Designing a minibinder for the phosphocarrier protein HPr

The target is the phosphocarrier protein HPr from Planctomycetota.

Target sequence: MNQQPSSSCEVVVMLENGLHLSPAAQIVKTAQAYRSTLVIQKGDRKIDGKSMLDLMTLAAEHGAKLRLETTGEDAEAALQAVSALFARNFDHDAAAGKPAG

Starting binder: SPEDEEELSRLFEELARAVDAGDEPADVRVFRRIVRLIRRIRRRGGPEAAERIAREVFRRHRGDLRALSDDSVDQLVEAFLKVAAEQ

This is the structural model for those sequences.
């Protein structure tokens, strides 16, 4: 029984400056709460979504279409958590972006 | 050099403030400036010295990046070093 559950979805980067430092950190922090792996794909490039290094070098600019794929026992929960960041645009609204850290 | 360490420290502080404030353009600009400084340190003292200096400065400032976990700060330092080595 070596197969692991996986889940995937597509998201779009709506941040004007792309997946810069702060949104990349949010992705890593959120993904690290789960046991599942996270692979982020932009075009033909696949990177480790738990790696700050990979995220900072992905160059996911505004409008970039990304495929998120999680694999592991909590893959669906991990996917829902990470995709929710994109759905709320990483809390980019200035009023909501820094409530308490 | 002591001057390079001080400049890198100032840039890291600027990065921390930009991240804390949600200043997206500044995050990108400061990242690029840090890479350029690390490349200069590599040219002057070699890659091992640059790595040591960068890790030391970033370790001193890791608490300033309150939005990042300790692991994310460590990964950020790795990103700077990797990009600087690639030219």

Every structure and effect reported here comes from a computer model's assessment of the interface, not from measurement.

1. Does the mutant with Leu15→Met, Leu68→Ile, Asp71→Leu and Ala79→Val hold the target more tightly than the starting binder? Prediction: Seemingly not; its grip loosens. Originally, Leu15 rests on target Leu21, Leu68 on Ala25, and Ala79 on Leu53 and Met56. Reshaping these nonpolar contacts may spoil the fit, but the mutant cannot be placed reliably.

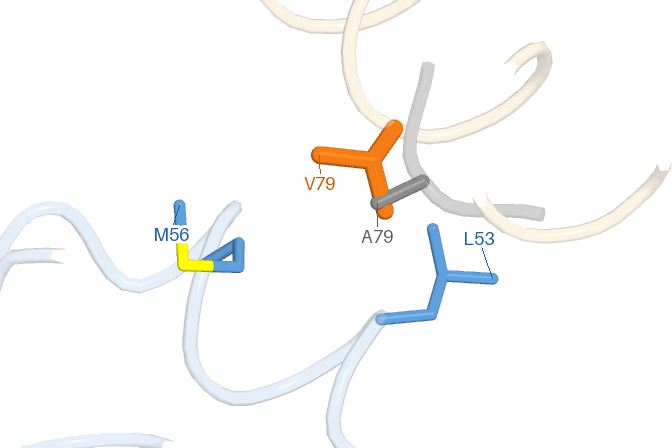
Ala79→Val beside target Leu53 and Met56, with the old side chain gray, the new one orange and target residues blue. Here and below, any dashes link polar atoms that lie close in one sampled model; a bond that most other predictions lack is treated as absent in the text.

2. True or false: with Val19→Ser, Asp20→Trp, Glu24→Asn and Pro25→Leu, the binder is expected to bind less well than the running best. Prediction: True, it binds less well. Val19 had leaned on target Leu21, and Glu24 had hydrogen-bonded to Asn17, His20 and His92. Without a dependable model of the new complex, the cause stays open.

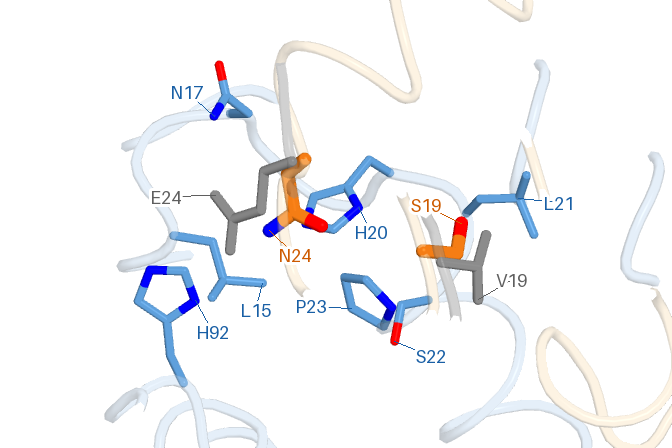
Glu24→Asn and Val19→Ser, overlaid on the earlier pose, near target Asn17, His20, Leu21 and His92.

3. Is the interaction likely to be reinforced by Glu24→Arg and Glu78→Thr? Prediction: No, likely undermined. Glu78 only grazes target Leu53, so placing a long, positive side chain by the target's histidines at binder position 24 may matter more. The mutant's placement is too uncertain to tell.

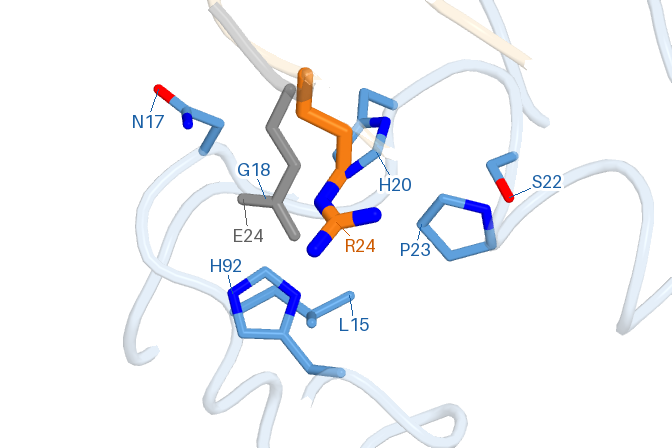
Glu24→Arg, overlaid on the earlier pose, near target Asn17, His20 and His92.

4. Does the Ala21→Gly, Ala79→Glu mutant hold on more tightly? Prediction: Seemingly not; its grip stays similar. Binder position 21 makes no lasting contact, while position 79, in helix 4, trades target Leu53 and Met56 for Met52. The binder shifts, and Val28 reaching target Met56 and Phe31 reaching Leu53 may offset the losses. The starting binder remains the running best.

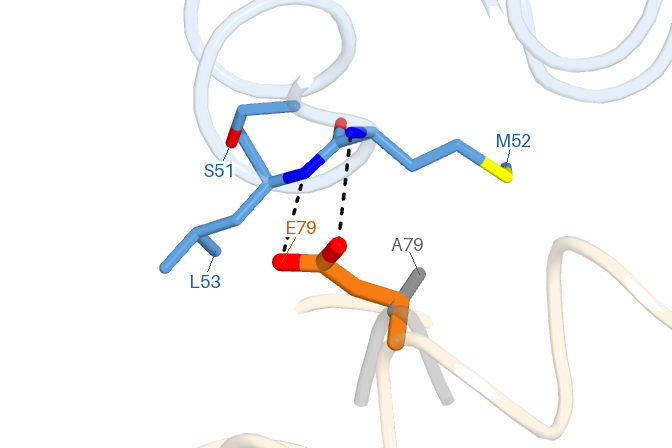
Ala79→Glu near target Met52 and Leu53, with the old binder overlaid on the new pose.

5. True or false: with Asp27→Glu and Glu78→Leu, the binder is expected to fall short of the running best. Prediction: False; it binds far better now. In helix 2, Asp27 hydrogen-bonded only to target His20. The longer Glu27 also bonds to the Ser22 side chain and the backbone of Leu21 and Ser22. Leu78 gives target Leu53 a nonpolar partner. Either may help, and both are carried forward.

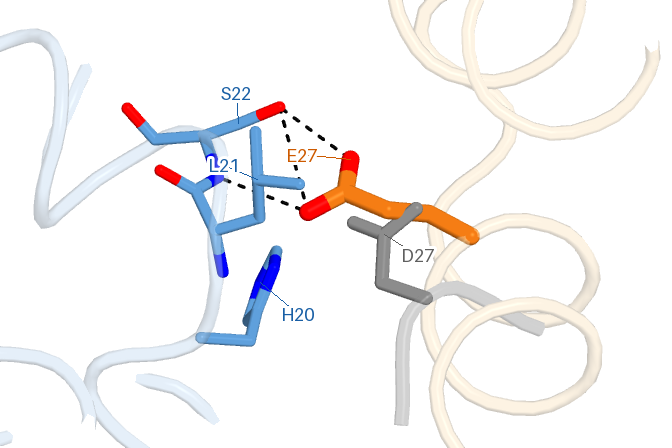
Asp27→Glu with target His20, Leu21 and Ser22.

6. Are Glu24→Ala, Ala67→Ile, Val73→Lys and Glu86→Arg likely to reinforce the interaction? Prediction: Yes, likely reinforced. Ala24 gives up the hydrogen bonds but still touches target Asn17 and His20, and the larger Ile67 reaches from a loop to target Ala25. That added packing may outweigh Arg86 sitting near the like-charged target Arg45. Lys73 has no stable contact. This becomes the running best.

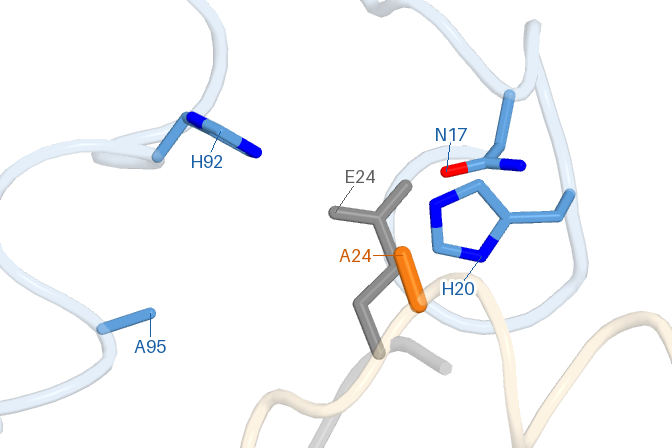
Glu24→Ala near target Asn17, His20 and His92.

7. Does the Glu27→Lys, Leu76→Val mutant grip more tightly? Prediction: Seemingly not; its grip loosens sharply. No reliable complex emerges. Lysine cannot accept hydrogen bonds as Glu27 does around target Ser22, and valine has less reach toward target Leu21 than Leu76, so either could be responsible.

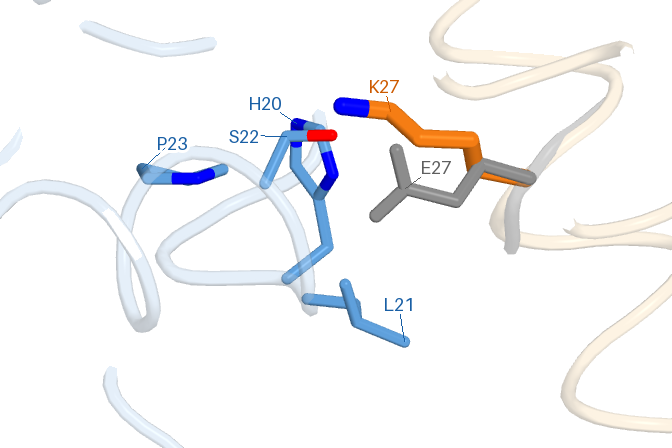
Glu27→Lys, overlaid on the earlier pose, near target His20, Leu21 and Ser22.

8. True or false: with Pro25→Gln and Leu78→Met, predicted binding drops below the running best. Prediction: False; it binds about as well. Binder position 25 still just brushes target Asn17, and Met78 covers target Leu53 as leucine did, suggesting that either nonpolar side chain serves. Neither mutation is kept.

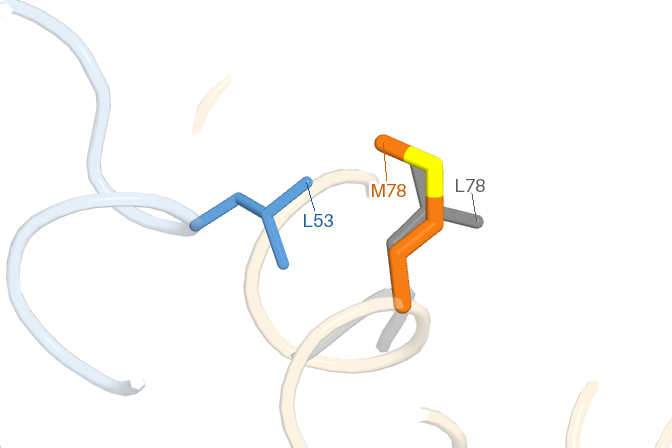
Leu78→Met beside target Leu53.

9. Is the interaction likely to be reinforced by Gln75→Glu and Val83→Leu? Prediction: Yes, likely reinforced. Glu75 keeps glutamine's hydrogen bonds to target Ser51 and the backbone of Met52 and Leu53, though its charge may suit those donors better. Leu83 settles against target Thr57, which valine hardly reached. Both join the running best.

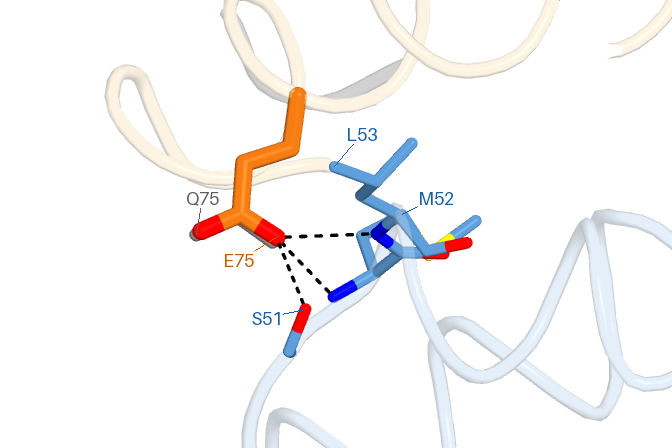
Gln75→Glu with target Ser51, Met52 and Leu53.

10. Does the Ala24→Ser, Ile67→Ser mutant hold on more tightly? Prediction: Seemingly not; its grip loosens greatly. Ser24 keeps target Asn17 and adds His20, but Ser67 abandons isoleucine's contacts with target Leu21, Ser22 and Ala25. The binder shifts and Glu27 loses its bonds to target Ser22, hinting that the bulky loop residue steadies this region.

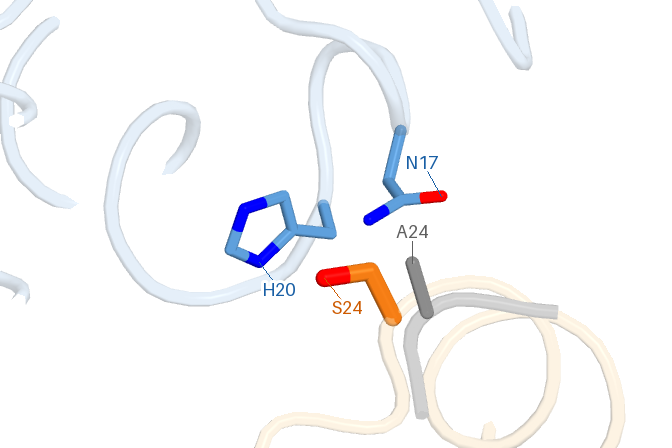
Ala24→Ser near target Asn17 and His20, with the old binder overlaid on the new pose.

11. True or false: with Ala21→Tyr, Phe31→Asn, Ala79→Pro and Leu83→Lys, predicted binding falls behind the running best. Prediction: True, it binds far less well. The last three replace nonpolar residues that covered target Leu53, Met56 and Thr57, and proline may also distort helix 4. The model finds no trustworthy arrangement, so these explanations are tentative.

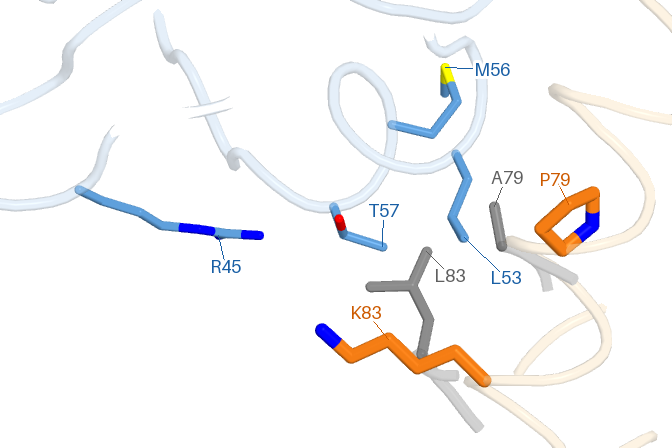
Ala79→Pro and Leu83→Lys, overlaid on the earlier pose, near target Leu53, Met56 and Thr57.

12. Are Val19→Ala, Pro25→Ala, Ser72→Asp and Glu75→Gln likely to reinforce the interaction? Prediction: No, likely undermined. Binder positions 19 and 25 remain marginal, Asp72 still touches target Met52, and Gln75 keeps the same hydrogen bonds. Ile67 slips off target Ala25, and losing the charge at 75 may matter, but the contacts explain little.

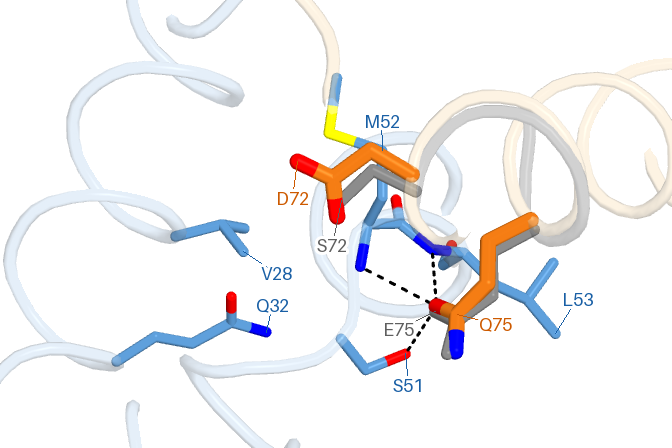
Glu75→Gln and Ser72→Asp near target Ser51, Met52 and Leu53.

13. Does the mutant with Leu15→Val, Glu27→Asp, Ile67→Ala and Leu78→Gln grip more tightly? Prediction: Seemingly not; its grip loosens markedly. Val15 scarcely reaches target Leu21, Asp27 loses the bonds to the Ser22 side chain and Leu21 backbone, and Ala67 leaves Leu21, Ser22 and Ala25. Gln78 still meets target Leu53, but is polar. Shortening several side chains around target Leu21 probably costs more than Val19's closer contact there recovers.

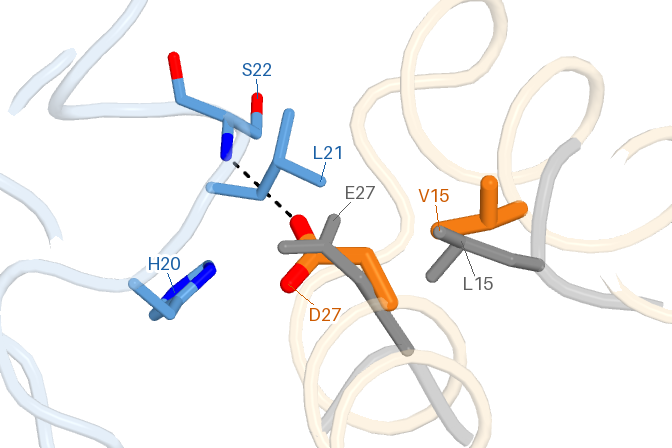
Glu27→Asp and Leu15→Val near target His20, Leu21 and Ser22.

14. True or false: with Val19→Ile, Leu68→His, Ser69→Leu and Leu83→Val, predicted binding is weaker than for the running best. Prediction: True, and much weaker. His68 moves from target Ala25 and Met52 to Lys29, while Leu69 takes over those contacts and adds Val28. Ile19 stays peripheral and Val83 hardly reaches target Thr57. Glu75 loses its bond to target Ser51, so the rearranged loop may unsettle helix 4.

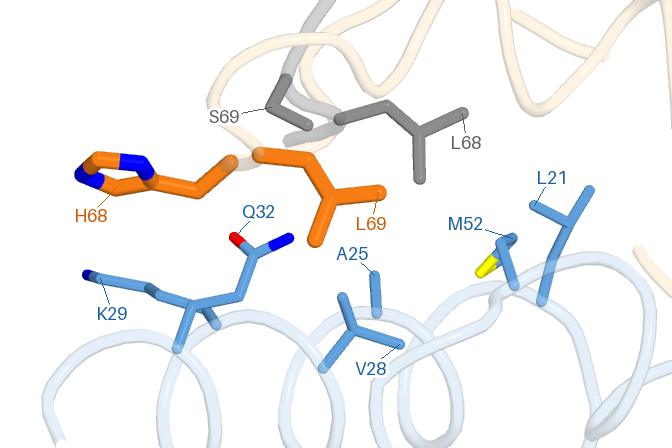
Leu68→His and Ser69→Leu near target Ala25, Val28, Lys29 and Met52.

15. Is the interaction likely to be reinforced by Arg66→Glu and Asp71→Arg? Prediction: No, likely left as is. Neither original residue engages the target consistently, nor does Glu66. Arg71 gains a hydrogen bond to the backbone of target Lys50, perhaps too exposed to add much. The running best stands.

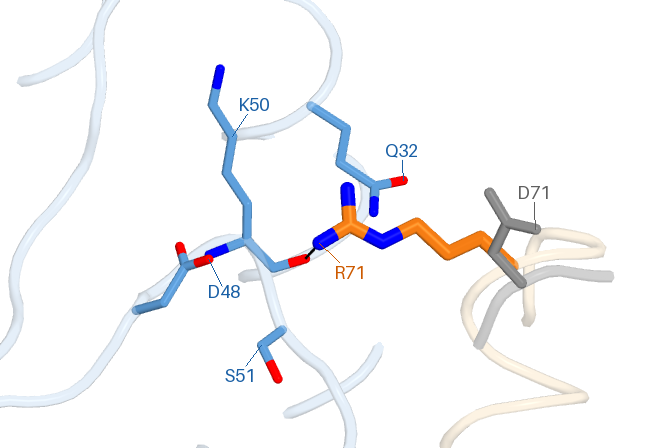
Asp71→Arg near target Asp48, Lys50 and Ser51.

16. Does the Lys82→Tyr, Leu83→His mutant hold on more tightly? Prediction: Seemingly not; its grip stays similar. Tyr82 still lies against target Thr57 and removes a positive charge near Arg45. His83 exchanges packing on Thr57 for a hydrogen bond to the target Met56 backbone, while Ala79 loses target Leu53. Gains and losses may cancel, and neither mutation is kept.

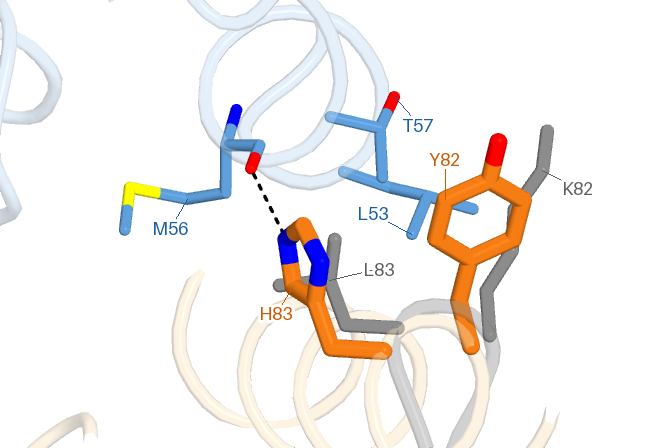
Leu83→His and Lys82→Tyr near target Leu53, Met56 and Thr57.

The overall best is mutant 9, with a confidently modelled interface and far better predicted binding than the start. It carries Glu24→Ala, Asp27→Glu, Ala67→Ile, Val73→Lys, Gln75→Glu, Glu78→Leu, Val83→Leu and Glu86→Arg.

Final binder: SPEDEEELSRLFEELARAVDAGDAPAEVRVFRRIVRLIRRIRRRGGPEAAERIAREVFRRHRGDLRILSDDSKDELVLAFLKLAARQ

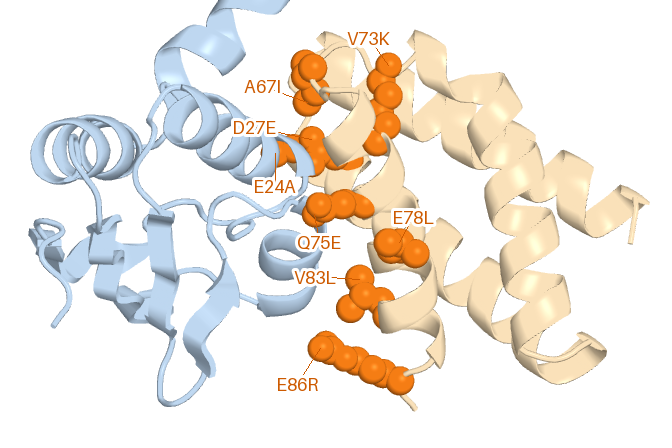
The final complex, with the target pale blue, the binder pale orange and side chains that differ from the start as orange spheres.

What does this target want? Since mutations came in groups, individual roles are inferred. The predictions favor two glutamates on the binder: Glu27, long enough to hydrogen-bond across target His20, Leu21 and Ser22, and Glu75, facing Ser51 and the backbone of Met52 and Leu53.

Around these they favor nonpolar packing. Binder Leu15, Leu76, Ile67 and Leu68 cover the target's Leu21 and Ala25, while Phe31, Ala79, leucine or methionine at 78, and Leu83 cover Leu53, Met56 and Thr57. Alanine suffices at binder position 24, and histidine at 83 is tolerated alongside Tyr82.

The predictions disfavor designs with a shorter or positive side chain at binder position 27, a small residue at 67, histidine at 68 with leucine at 69, or proline at 79 amid other losses of nonpolar contact.